Designing a minibinder against ribosomal protein bS20

The target is small ribosomal subunit protein bS20 from Acaryochloris marina: MANIKSAKKRILIAERNRLQNKAYKSAIKTFTKRFQAAVDDYKSNPSDDQLAAIQNEMSVTYSKIDKAVKVGVFHRNTGARKKAGLARILKAAT

The starting binder has 63 residues: FNEEEMIEMAILLAEAAKGSKNEEDVKEVKEILEEMLEVAKKYGKEEVVEVAEEALEYLNKNY

Predicted starting complex, target first:
Amino acid sequence: MANIKSAKKRILIAERNRLQNKAYKSAIKTFTKRFQAAVDDYKSNPSDDQLAAIQNEMSVTYSKIDKAVKVGVFHRNTGARKKAGLARILKAAT
Amino acid sequence: FNEEEMIEMAILLAEAAKGSKNEEDVKEVKEILEEMLEVAKKYGKEEVVEVAEEALEYLNKNY
Repeated sequence: MANIKSAKKRILIAERNRLQNKAYKSAIKTFTKRFQAAVDDYKSNPSDDQLAAIQNEMSVTYSKIDKAVKVGVFHRNTGARKKAGLARILKAAT
Repeated sequence: FNEEEMIEMAILLAEAAKGSKNEEDVKEVKEILEEMLEVAKKYGKEEVVEVAEEALEYLNKNY
């Protein structure tokens, strides 16, 4: 006879894992687009304030990518590739 | 199953959306929060429900 408590626990863990993947991927995509928008604003109106805004958005996005790797949503190689992409965009714009 | 992990996800989504200028990304974030709310209610995770509802209320008011 199946263990109903064990089956419910597995279903709950699967739902958590599904939501965790969706949440981190969507949030990091959103943070990355915020970073890109900050870079675009800087290209239109260069200033030290706008550069600081870009660096802040990059720092926040790096932190979330690192967290996603830590919890297992991204492989470390994927996290490194995403961070390198942000750095490349910043370098090209400044 | 850790309620803290679900709360962290709700906060992460709200943080991302608050500064976003992209309506499609905010809509996606809201949808994920709604899925989290459904799961939290189904499994009686009251603190997760509270956090997710607060996040959705803010985003619905502002987006």

The site is helical and rich in lysine and arginine, with an uncharged patch around target A23, Y24, A27, T30 and F31. The binder's first and second helices lie against it. Nothing here is measured in a laboratory: every structure and outcome is a computed prediction.

Trial 1. Q: Binder A16, in the first helix, sits against target A27, T30 and F31 and makes a backbone hydrogen bond to R34. Would A16L be a stronger or a weaker candidate for binding? A: Far weaker, the prediction says. The binder can no longer be placed reliably, perhaps because leucine needs more room than this spot offers.

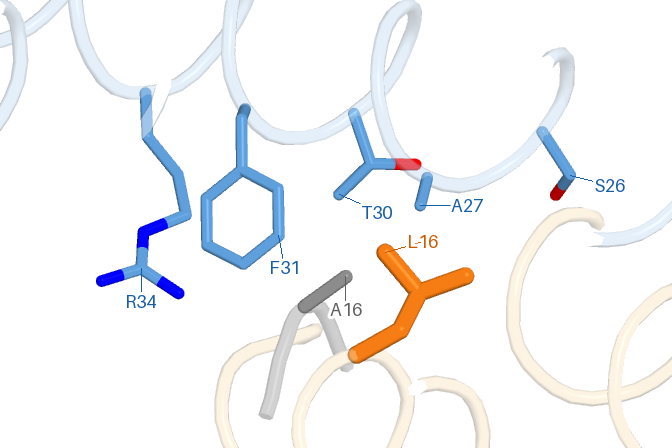
A16L beside target A27, T30 and F31, with the old side chain gray, the new one orange and target residues blue. Dashes in these pictures mark polar contacts in a single prediction; the description keeps to bonds found in a majority of the models.

Trial 2. Q: Neighboring binder A17 only grazes target T30. Should we expect A17L to leave binding intact, or change it? A: Expect a large change for the worse. Leucine still grazes T30, but binder K21 loses its salt bridge to target D41, and binder D25 its packing on target T30. The extra bulk may shift the binder's helices.

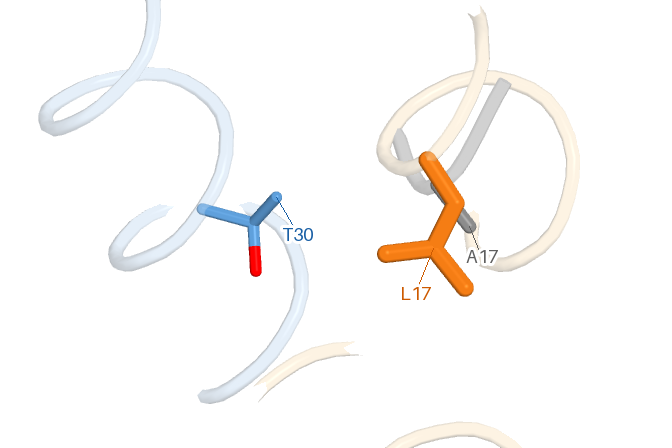
A17L beside target T30.

Trial 3. Q: Binder F1 rests on target L12 and R16, binder L12 on target Y24, A27 and K64, and binder L13 on target A23. Binder E15 pairs with target K64. Does F1L+L12I+L13N+E15Q push affinity up or down? A: Sharply down, as modelled. Most packing persists, but Q15 trades the salt bridge for a hydrogen bond, and N13 puts a polar group against target A23. Either could be costly.

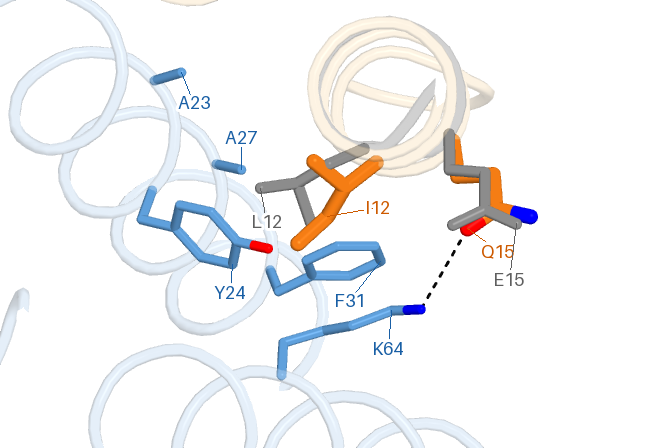
L12I and E15Q near target Y24, A27, F31 and K64.

Trial 4. Q: Binder V29, in the second helix, brushes target S26 and T30. Would V29Y bind more weakly than the running best, or more strongly? A: More weakly, by prediction. Tyrosine packs against S26 and hydrogen-bonds to T30, but links to target R34 and D41 disappear, suggesting that the rigid ring displaces its neighbors.

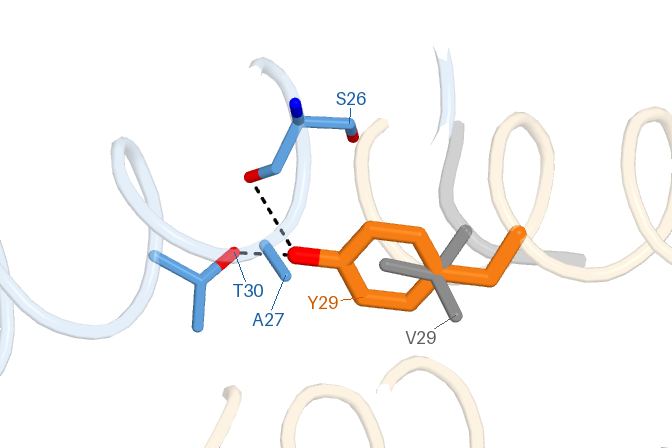
V29Y near target S26, A27 and T30.

Trial 5. Q: Binder M9 lies on target Q20 and A23, binder loop residue S20 skims target T30 and R34, and binder Y43 meets target L12. Is M9L+S20D+Y43M a stronger or a weaker candidate? A: A much weaker one, computationally. No dependable arrangement of the complex emerges, so contacts cannot explain why.

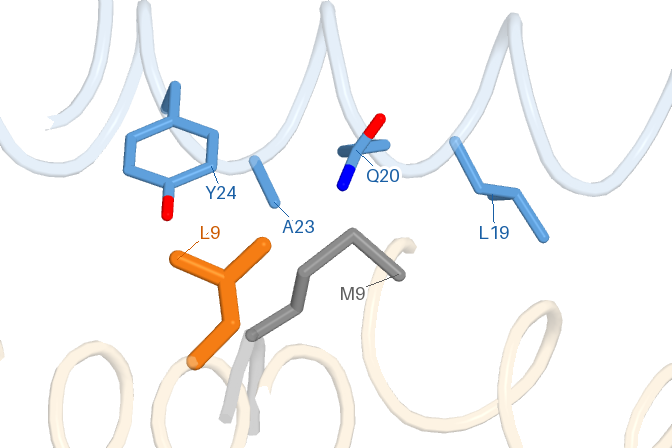
M9L near target L19, Q20, A23 and Y24.

Trial 6. Q: Binder I11 and K42 have no steady partner, while V29 brushes target S26 and T30. Should I11K+V29K+K42R leave binding intact, or change it? A: Change it for the better, the prediction says, and this becomes the running best. Binder K29 hydrogen-bonds to target S26 and T30, while binder K11 and R42 stay unengaged. The flexible lysine may fit where tyrosine does not, though its effect is not isolated.

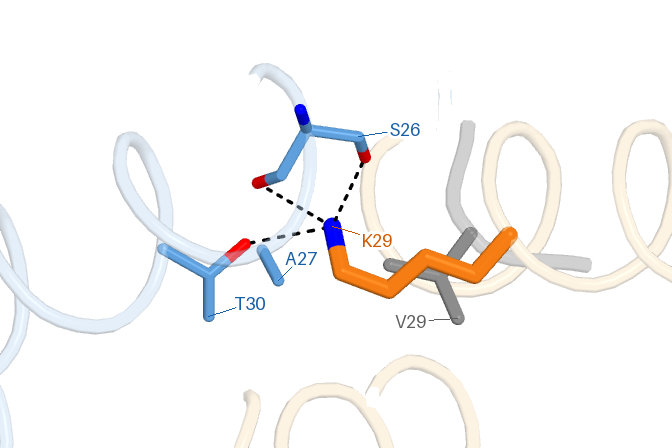
V29K near target S26, A27 and T30.

Trial 7. Q: Binder E5 and E8 form salt bridges with target R16 and K67, respectively. Binder M9 covers target L19, Q20 and A23, and binder S20 is now free. Which way does E5D+E8S+M9K+S20A push affinity? A: Far down, as computed. Both bridges vanish, and K9, although packed against target Q20, A23 and Y24, brings positive charge to a basic surface. Poorer charge matching is a likely cause.

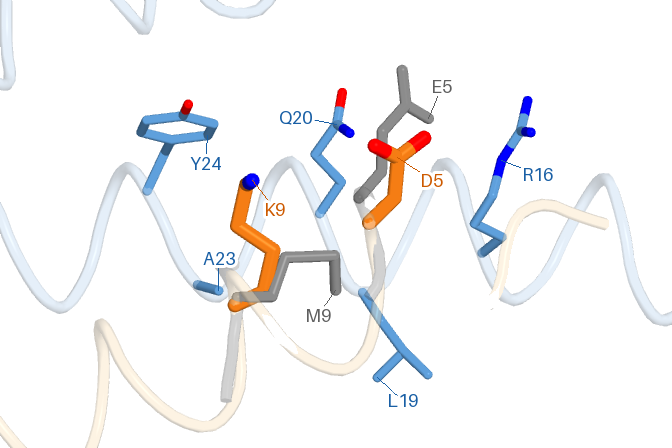
M9K and E5D near target R16, Q20, A23 and Y24.

Trial 8. Q: Binder F1 touches target L12 and R16, binder E5 pairs with that arginine, binder S20 is free, and binder E28 engages target S26 and K29. Would F1A+E5I+S20H+E28L bind more weakly or more strongly? A: Probably neither; predicted binding is roughly equal, and the running best stays. The F1 contacts and both salt bridges go, but I5 packs against target R16, and H20 against target T30, K33 and R34. Gains may offset losses.

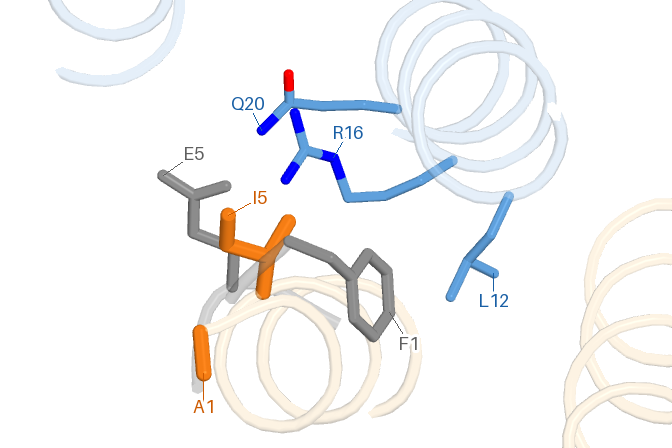
E5I and F1A near target L12, R16 and Q20.

Trial 9. Q: Binder Y43 leans on target K8 and L12. Would Y43L be a stronger or a weaker candidate? A: Neither; it is predicted to be about equivalent and is not kept. Leucine still reaches target L12, so the ring appears dispensable.

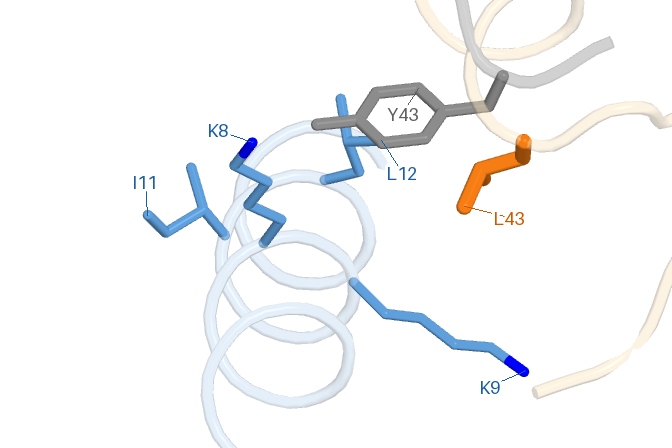
Y43L near target K8, I11 and L12.

Trial 10. Q: Binder N2 grazes target R16, binder K45 grazes target L12, and binder E5 and E8 pair with target R16 and K67. Should we expect N2R+E5K+E8I+K45T to change binding? A: Yes, for the worse, as modelled. K5 puts like charge beside target R16, and I8 cannot pair with target K67, which plausibly explains the decline.

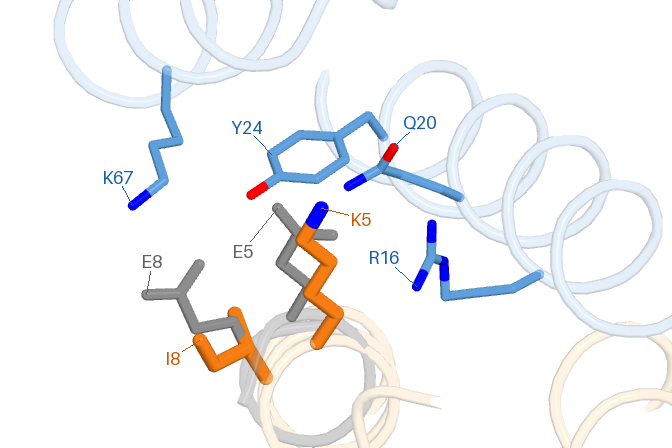
E5K and E8I near target R16, Y24 and K67.

Trial 11. Q: Binder N2 grazes target R16, binder L12 and A16 cover the patch around target A27, and binder I32 meets target K22 and A23. Does N2Y+L12A+A16L+I32L push affinity up or down? A: Predicted affinity falls steeply. Y2 packs against target R16 and L16 still meets the patch, but A12 loses steady contact and L32 leaves target A23. A gap at binder position 12 and crowding at 16 may both contribute.

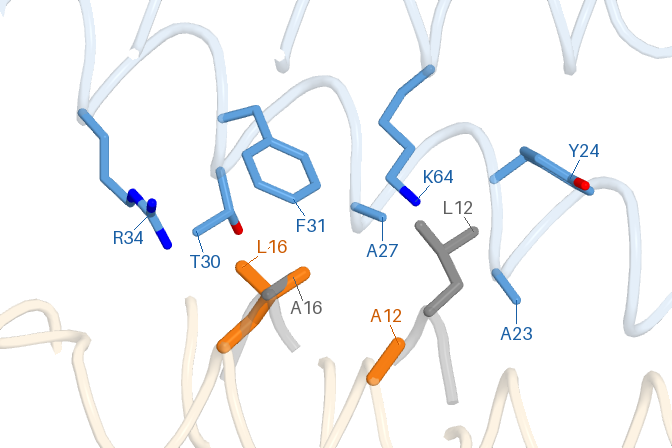
A16L and L12A near target Y24, A27, F31 and K64.

Trial 12. Q: Binder N2, at the start of the first helix, only just reaches target R16. Would N2V bind more weakly than the running best, or more strongly? A: More strongly, by prediction, and it is carried forward. Valine settles against target L12 and R16, taking over from binder F1. Its compact nonpolar side chain probably suits the leucine and the arginine's hydrocarbon stem.

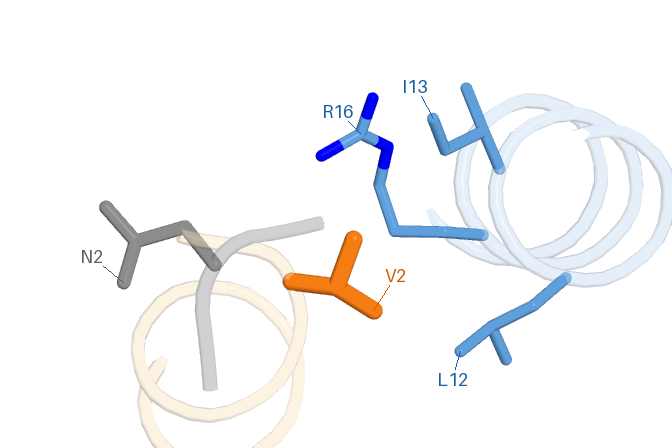
N2V near target L12, I13 and R16.

Trial 13. Q: Binder E5 pairs with target R16, and binder E35 with target R18 and K22. Binder K29 bonds to target S26 and T30, and binder Y43 rests on target K8 and L12. Is E5Y+K29N+E35M+Y43T a stronger or a weaker candidate? A: Far weaker, as computed. N29 keeps hydrogen bonds to both partners, but both glutamates' salt bridges go and T43 scarcely reaches target L12. Lost charge pairing is a reasonable suspect.

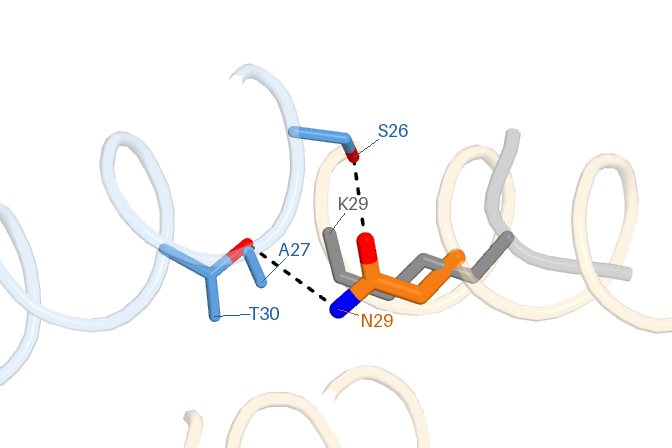
K29N near target S26, A27 and T30.

Trial 14. Q: Binder E5 and K29 hold those same partners, binder K18 has none, and binder M36 lies on target L19. Should E5N+K18R+K29S+M36I leave binding intact, or change it? A: The predicted change is for the better, giving a new running best. N5 hydrogen-bonds to target R16, binder R18 stays free, and S29 and I36 make only light contact. Binder M9 gains packing on target R16 and L19, so the helices may seat better, though no single substitution can take the credit.

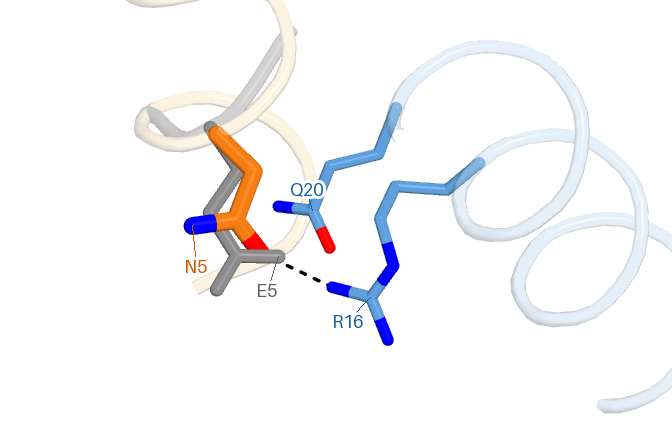
E5N near target R16 and Q20.

Trial 15. Q: Binder A16 nestles against target A27, T30 and F31, binder I32 against target K22 and A23, and binder Y43 against target K8 and L12. Which way does A16W+I32V+Y43W push affinity? A: Far down, the prediction says. W43 adds target I11, but W16 loses target F31 and R34, V32 loses target A23, and binder D25 parts from target K33. Bulk at position 16 is again a likely problem.

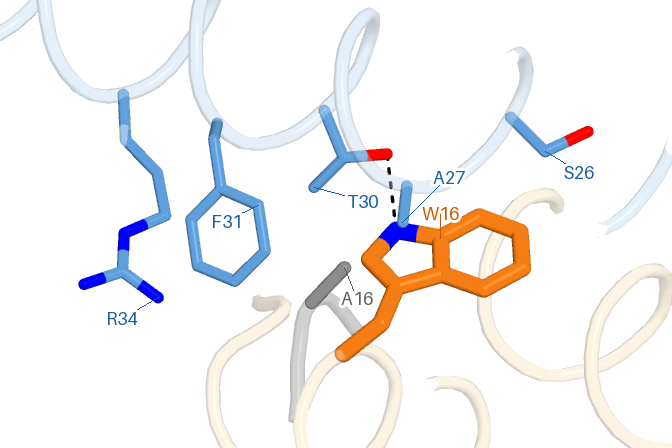
A16W near target A27, T30, F31 and R34.

Trial 16. Q: Binder Y43 still rests on target K8 and L12. Would Y43H bind more weakly or more strongly? A: Probably neither; modelled binding is about equal, so tyrosine stays. Like leucine, histidine retains contact with target L12, which may be enough here.

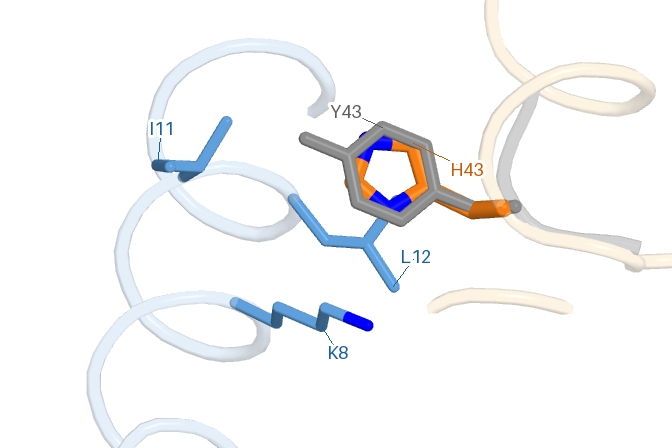
Y43H near target K8, I11 and L12.

The best design comes from trial 14. It carries N2V+E5N+I11K+K18R+V29S+M36I+K42R, has a confidently modelled interface and is predicted to bind far better than the start: FVEENMIEMAKLLAEAARGSKNEEDVKESKEILEEILEVAKRYGKEEVVEVAEEALEYLNKNY

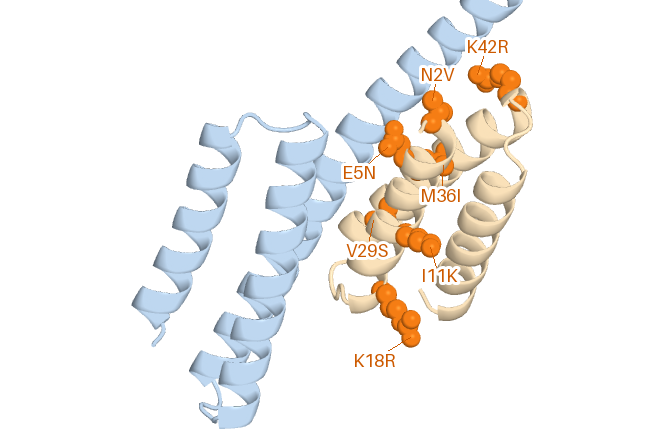
The final complex, with the target pale blue, the binder pale orange and side chains that differ from the start as orange spheres.

What does this target want from a binder? At the center, the predictions favor binder M9, L12, L13, A16 and I32 over the surface around target A23 and A27. Positions 16 and 17 do best small, since leucine alone at either is very costly. Evidence for the others comes only from combined substitutions. Toward one end, valine is favored at binder position 2, while position 43 accepts tyrosine, leucine or histidine.

Around that center, the favored design sets acidic binder E8, E15, D25, E28 and E35 against the target's lysines and arginines. Not every polar contact is needed: it also has neutral asparagine at position 5 and a lightly engaged serine at 29. The predictions argue against bulk at binder positions 16 and 17, tyrosine at 29 and, less directly, lysine at 5 or 9 or stripping salt bridges without compensating contacts.